A nanobody against a cupin domain, one substitution set at a time

An arginine stands on a beta strand of the target, a cupin domain-containing protein from the Terrabacteria group, bringing a positive charge to a site rich in acidic and aliphatic side chains. The binder facing it is a 112-residue nanobody. All structures and binding outcomes here are computed predictions, and none comes from an experiment.

Target sequence: MKIDFDAIPEERLEHFKDGEGCLVAKRYIDDSVTILNGYLEKGSSIGMHGHIGSTETVYVFKGVGKMICDGVEEPMTAGSVSYCPEGHTHSLVNTGDEPLYFMGVVPKVNGN

Starting nanobody: EVQLVESGGGLVQAGGSLRLSCVASGITLSRPYVAWYRQPPGNERDWVATIEFGSPDYADSVKGRFTVSRDNAKNTLYLQMNSLEPEDTATYYCWDNRNLIWGQGTLVTVSS

The predicted pose of the binder on its target:
Amino acid sequence: MKIDFDAIPEERLEHFKDGEGCLVAKRYIDDSVTILNGYLEKGSSIGMHGHIGSTETVYVFKGVGKMICDGVEEPMTAGSVSYCPEGHTHSLVNTGDEPLYFMGVVPKVNGN
Amino acid sequence: EVQLVESGGGLVQAGGSLRLSCVASGITLSRPYVAWYRQPPGNERDWVATIEFGSPDYADSVKGRFTVSRDNAKNTLYLQMNSLEPEDTATYYCWDNRNLIWGQGTLVTVSS
């Protein structure tokens, strides 16, 4: 099925997961998956958090940032993909001067 | 058919409180995602608060003053609004992410 993000209103999520600044996002959420389409403003981050009962895949399509994966920093630029397995932690950080645009996919695992 | 119906709006003096209700029919609000938005006179619709699987998030302008909650037995979403300010004057809308539907809105007017 196509998800019509044009029909989904924006959320302005400040200090998301105890991060810095603002995540501006549209979220599709059902019992099996969250799909997030959005951007981190300059100076913003999604705070360090873990995945229990889910995983997360992040695709960056514009901007410059990093993913901190269990404390290890990895650069994220256009075309970069980061995968957070169940039981691990990560944080997405905008390190550039422009918004960091990404898509996040958070499927549930083991009937959560 | 599927409907969201907001109620509890009205005229209140600054510093006052209101509790808004959103009753759903034809769908279950118990999962996964419902939200409150508001439209100030002559402005665009702004995000206020979200409940995702019982986990609330708030716009910075309402943090500490507004509380979102739900009663699954009554299929109802609530917004408790305390310490109301004139800037809170708006039509308040309930949003159901799964079905991509809005309620009809309830007007809140905060006088100084």

Numbering runs sequentially along each chain and follows no antibody scheme. Residues belong to the binder unless labeled as the target's. At the start, the arginine, target R27, forms a salt bridge with E52 in CDR2. P32, Y33, E52 and F53 gather around target I29, while Y37, W95 and W102 lie against target P9.

The first candidate, W95L in CDR3, is predicted to weaken binding. Tryptophan rests against target P9, and with leucine no reliable pose emerges. A broad aromatic face probably suits the proline ring better than a small branched side chain does.

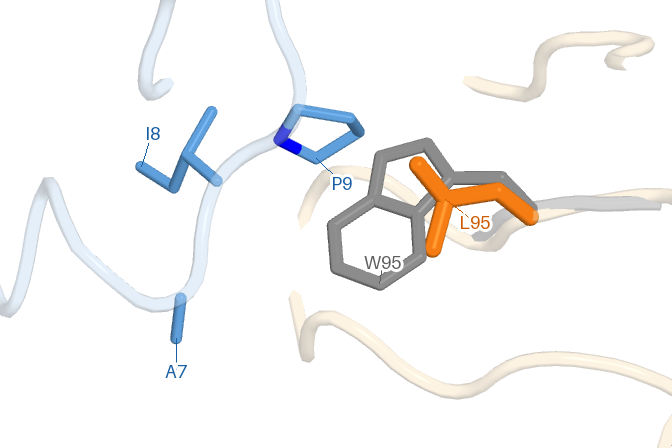
W95L is overlaid on the earlier pose near target A7, I8 and P9, with the old side chain gray, the new one orange and target residues blue. Only one of the repeated predictions is pictured each time, with dashes for its possible hydrogen bonds; only those that persist from model to model count as bonds in the text.

R31D in CDR1 gives a predicted loss. The arginine only grazes target D31, yet the aspartate variant cannot be placed with confidence. Repulsion between the two acids is a plausible cause.

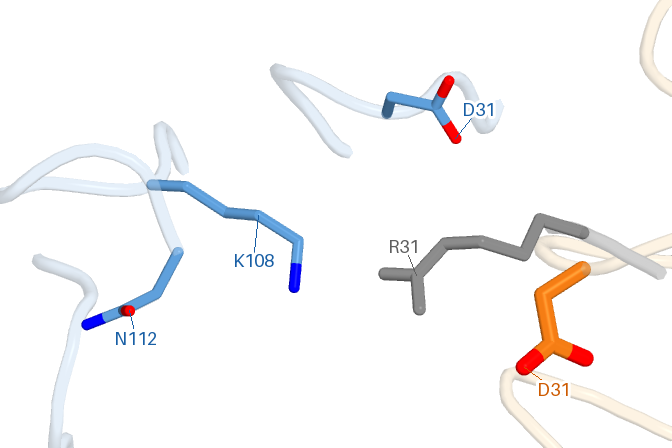
R31D is shown with target D31, K108 and N112.

Y33K/D57S/N97K is computed to be strongly unfavorable. Beforehand, Y33 hydrogen-bonds to target E11, D57 touches target L13, and N97 bonds to the backbone of target R27 and I29. Afterward the binding mode is uncertain. Two lysines near target R27 may be repelled, but no single substitution can be blamed.

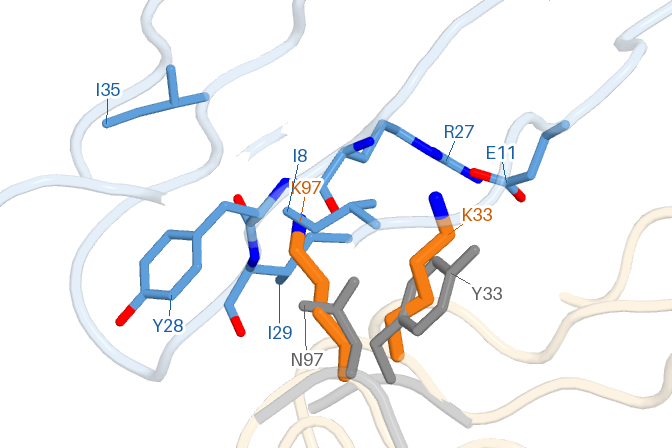
Y33K and N97K are overlaid on the earlier pose near target E11, R27, Y28 and I29.

L100Y in CDR3 brings a predicted gain. Leucine scarcely reaches target I8, whereas tyrosine lies against target A7 and I8. W95 also picks up target A7, although Y33 loses its hydrogen bond to target E11. The larger ring seems to cover this nonpolar patch more fully, and the candidate becomes the best design so far.

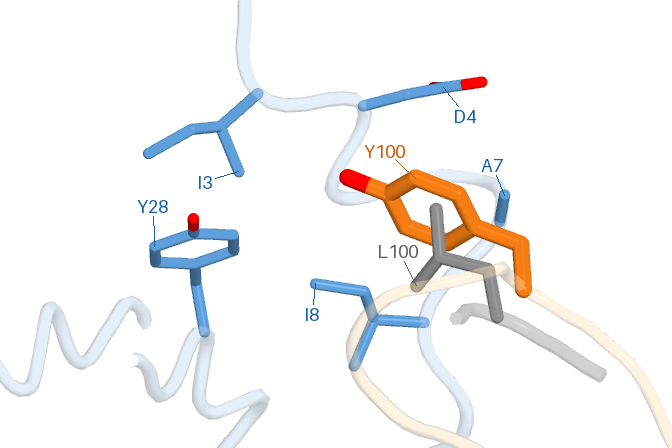
L100Y is shown with target D4, A7 and I8.

With W95F, predicted binding is much weaker than in the best design so far. Tryptophan now spans target A7 and P9, and phenylalanine yields no dependable pose. Taken with the leucine result, this suggests that the position needs the full size of the indole.

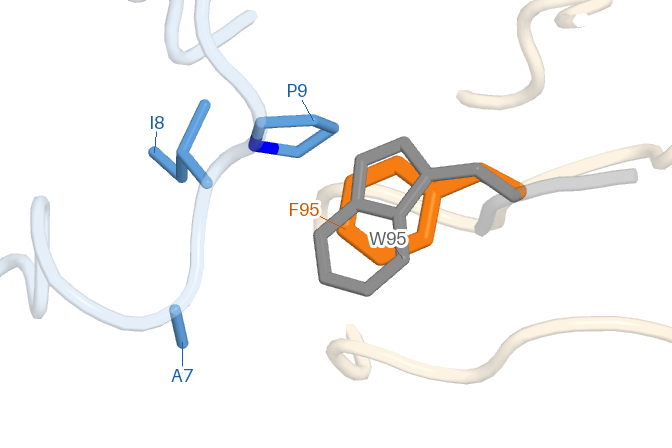
W95F is shown beside target A7, I8 and P9.

Y33M in CDR1 is predicted to strengthen binding. Tyrosine touches target I29, while methionine has no stable partner on the target. New contacts appear elsewhere: V34 with target I29, E52 with target T34, and F53 with target S32. Removing the ring may let these neighbors settle closer. M33 is carried forward with Y100.

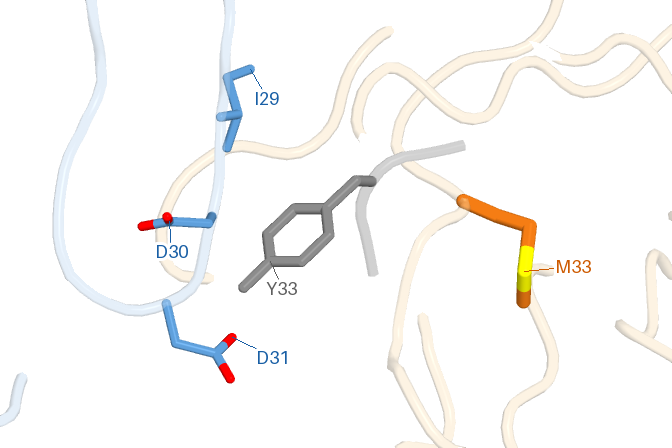
Y33M is shown with target I29, D30 and D31.

M33F produces a large predicted loss. Phenylalanine reaches target I29, as F53 now does, but V34 loses that residue and F53 leaves target S32. Both aromatic residues tried at position 33 fare worse than methionine, so a ring here may obstruct a better arrangement. M33 stays.

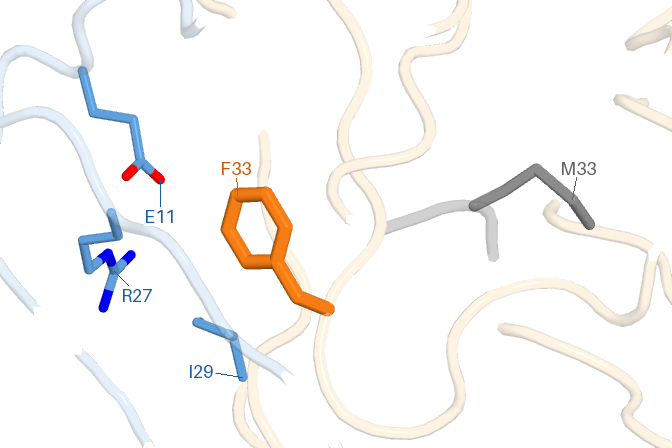
M33F is shown near target E11, R27 and I29, with the earlier binder overlaid on the new pose.

D57Y in CDR2 leaves predicted binding about the same. Aspartate touches target L13 and by now forms a salt bridge with target R27, whereas tyrosine merely brushes target F16. P32 and M33 gain contacts as V34, W47 and E52 each lose one, and these shifts may offset each other. D57 is retained.

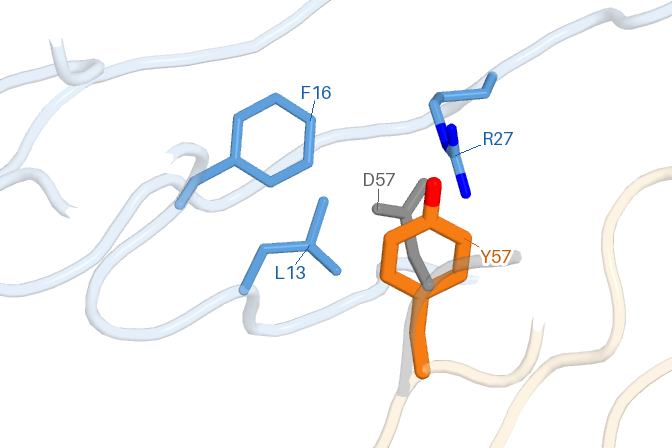
D57Y is shown with target L13, F16 and R27.

V34I/D57E/W95F is predicted to weaken binding greatly. Position 34 loses its hold on target I29. Glutamate keeps the bridge to target R27 while trading target L13 for F16, and F95 keeps target I8 and P9 but not A7. W95F was very unfavorable alone and is a reasonable suspect, though the other two may contribute.

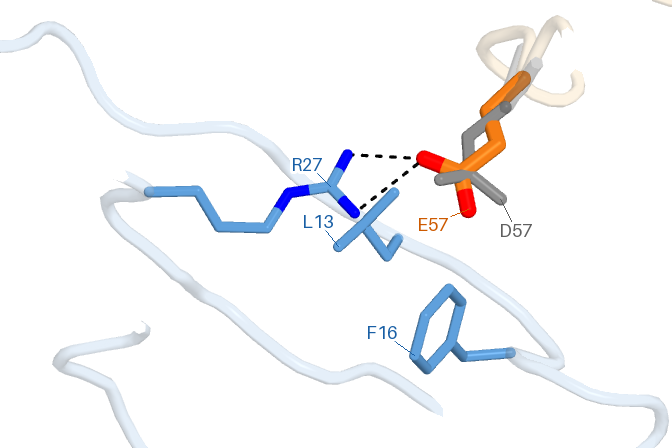
D57E is shown with target L13, F16 and R27.

N97M in CDR3 is computed to be roughly neutral. Asparagine touches target Y28 and hydrogen-bonds to the backbone of target I29. Methionine gives up that bond but touches both target I8 and Y28, so nonpolar contact may make up the difference. The best design so far keeps N97.

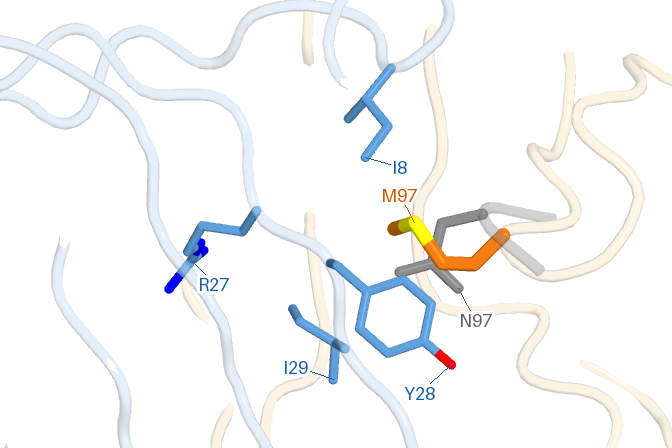
N97M is shown among target I8, R27, Y28 and I29.

R98N in CDR3 gives a large predicted loss. Arginine only skims target Y28, while asparagine bonds to the backbone of target I29, and M33 and N97 add contacts too. However, V34 leaves target I29, E52 stops packing against target T34, and W47 loses its hydrogen bond to target E11. The local gain seems to come at the expense of the wider fit.

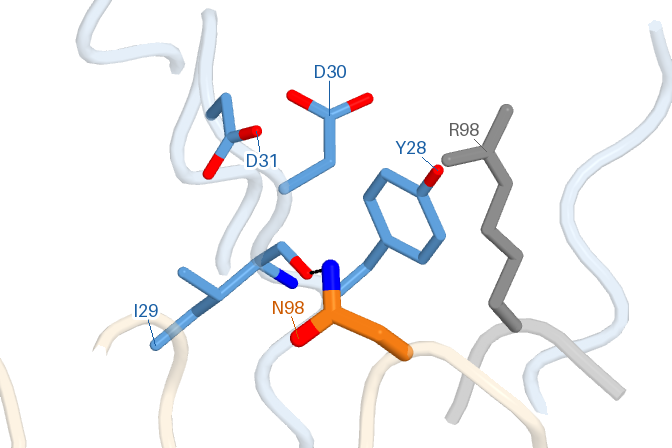
R98N is shown with target Y28, I29, D30 and D31.

F53S in CDR2 makes little difference to predicted binding. The ring lies against target S32, V33 and K108, and serine replaces this with a hydrogen bond to target K108. This largely polar corner apparently has no special need for an aromatic group. The substitution is not adopted.

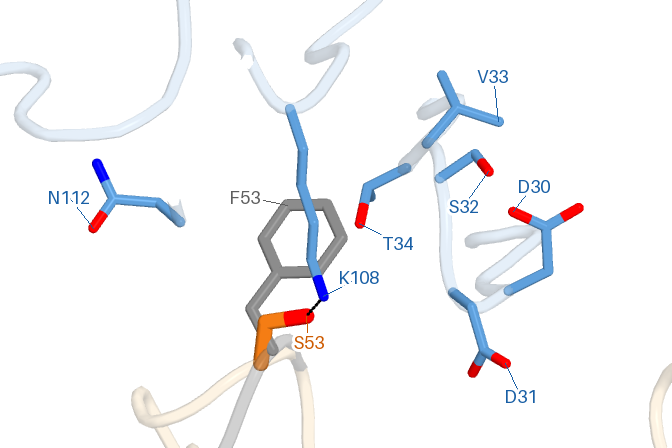
F53S is shown with target S32, V33 and K108.

V34T/E52D/F53R is computed to be favorable. The binder's T34 touches target I29 as valine did, and D52 preserves the salt bridge to target R27 and the hydrogen bond to target T34. R53 leaves target K108, runs along target D30, D31 and V33, and hydrogen-bonds to target T34 and the backbone of target S32 and V106. R98 also gains a hydrogen bond to target Y28.

Arginine's reach and multiple hydrogen-bond donors plausibly suit this acidic loop, but the gain belongs to the three substitutions together. All three join the best design so far.

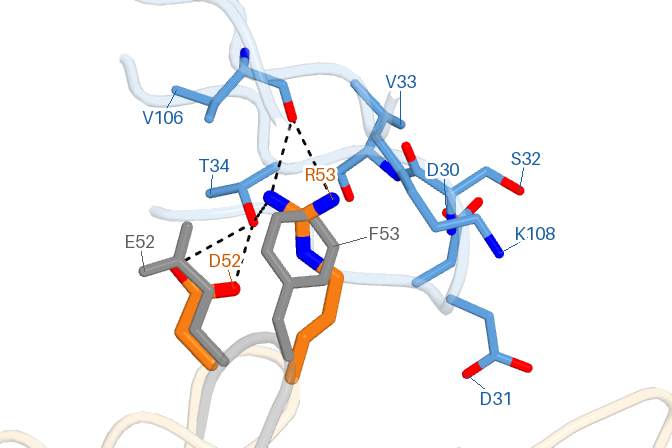
F53R and E52D are shown with target D30, D31, S32, V33, T34 and V106.

After R53P, predicted binding is weaker. Proline touches only target K108 and cannot donate the hydrogen bonds that arginine made, while D52 loses its packing against target I29 and T34. This supports a real contribution from R53, although proline may also distort the loop.

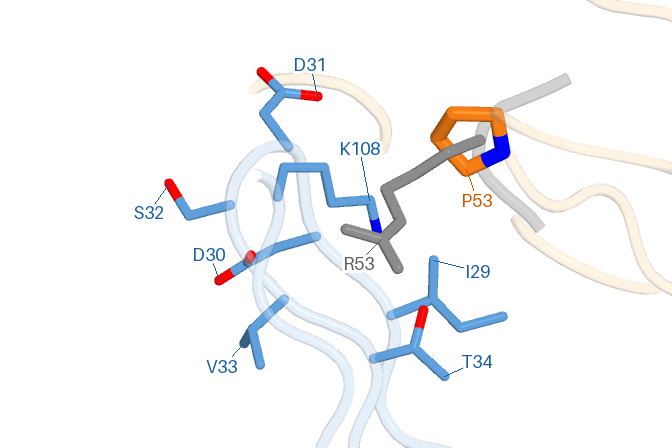
R53P is shown with target I29 through T34 and K108.

R31L/R53K/Y100R brings a large predicted loss. L31 lacks the salt bridge that R31 now makes with target D31. K53 exchanges arginine's hydrogen bonds for a position near the like-charged target K108. R100 keeps none of tyrosine's contacts with target D4, A7 and I8, and D52 also parts from target R27. With so much disturbed, the share of each substitution is unknown.

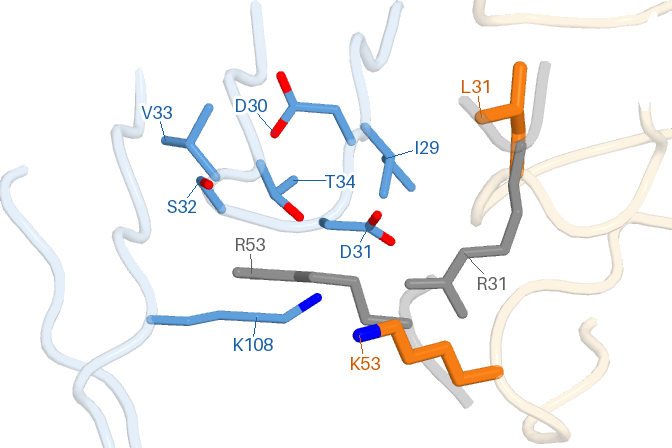
R53K and R31L are shown with target D30, D31, S32 and K108.

D52K/D57R/Y100I is computed to be highly unfavorable. Both aspartates that pair with target R27 become positive, the tyrosine covering target D4, A7 and I8 is removed, and no trustworthy pose remains. Repulsion from target R27 is a likely factor, but it cannot be separated from the loss of the ring.

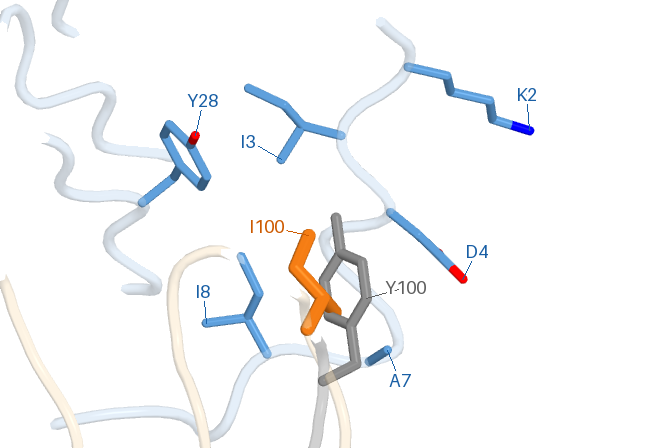
Y100I is shown with target D4, A7 and I8.

N97W makes predicted binding far weaker. Tryptophan retains asparagine's contact with target Y28 and its bond to the backbone of target I29, and adds target D30. Yet R98 loses target Y28 and D52 loses its bridge to target R27. Since flexible methionine was tolerated here, the rigid bulk of the indole may be what displaces them.

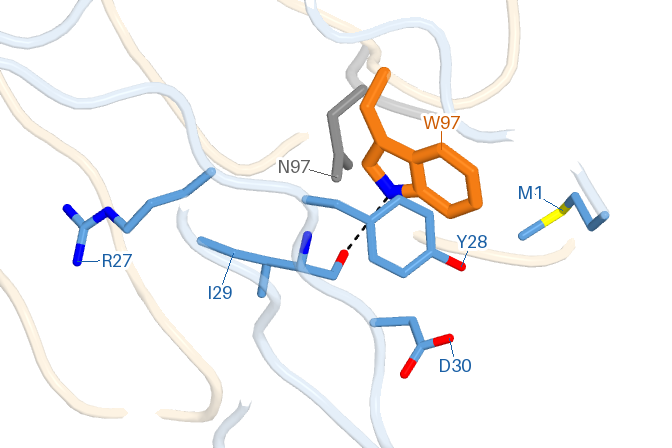
N97W is shown with target R27, Y28, I29 and D30.

The best design overall carries Y33M/V34T/E52D/F53R/L100Y. Its predicted binding is much stronger than that of the starting nanobody, and its interface is modeled with confidence.

Final nanobody: EVQLVESGGGLVQAGGSLRLSCVASGITLSRPMTAWYRQPPGNERDWVATIDRGSPDYADSVKGRFTVSRDNAKNTLYLQMNSLEPEDTATYYCWDNRNYIWGQGTLVTVSS

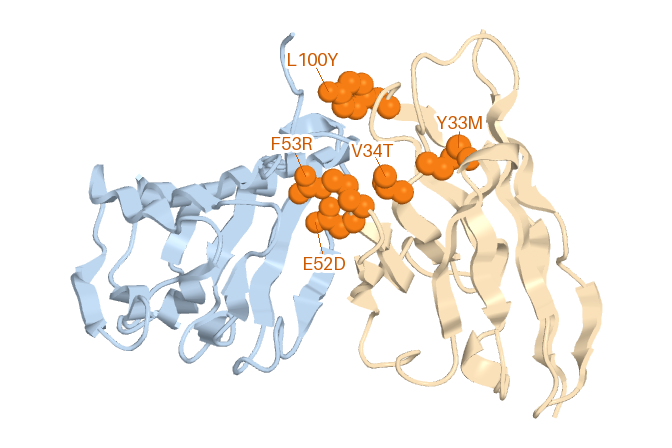
The final complex is shown with the target pale blue, the binder pale orange and the side chains that differ from the start as orange spheres.

Against this target, the predictions favor large aromatic side chains over target A7, I8 and P9: tryptophan at binder position 95 and tyrosine at 100. Framework residues Y37, W47, T50 and W102 extend the interface along target P9 to L13, though none was varied. Near target R27, the favored design has acids at 52 and 57, of which the one at 57 appears replaceable. Around the loop bearing target D31, the predictions favor arginine at 31 and 53. They also favor arginine at 98 beside target Y28, and methionine at 33, with valine or threonine at 34 meeting target I29.

The predictions argue against shrinking W95, placing an acid at 31, an aromatic ring at 33, proline at 53, tryptophan at 97 or asparagine at 98. Positive charges facing target R27 also look unfavorable, although they were tried only in combinations. A new contact is best judged alongside those it displaces, since several candidates gain one locally and still lose predicted binding.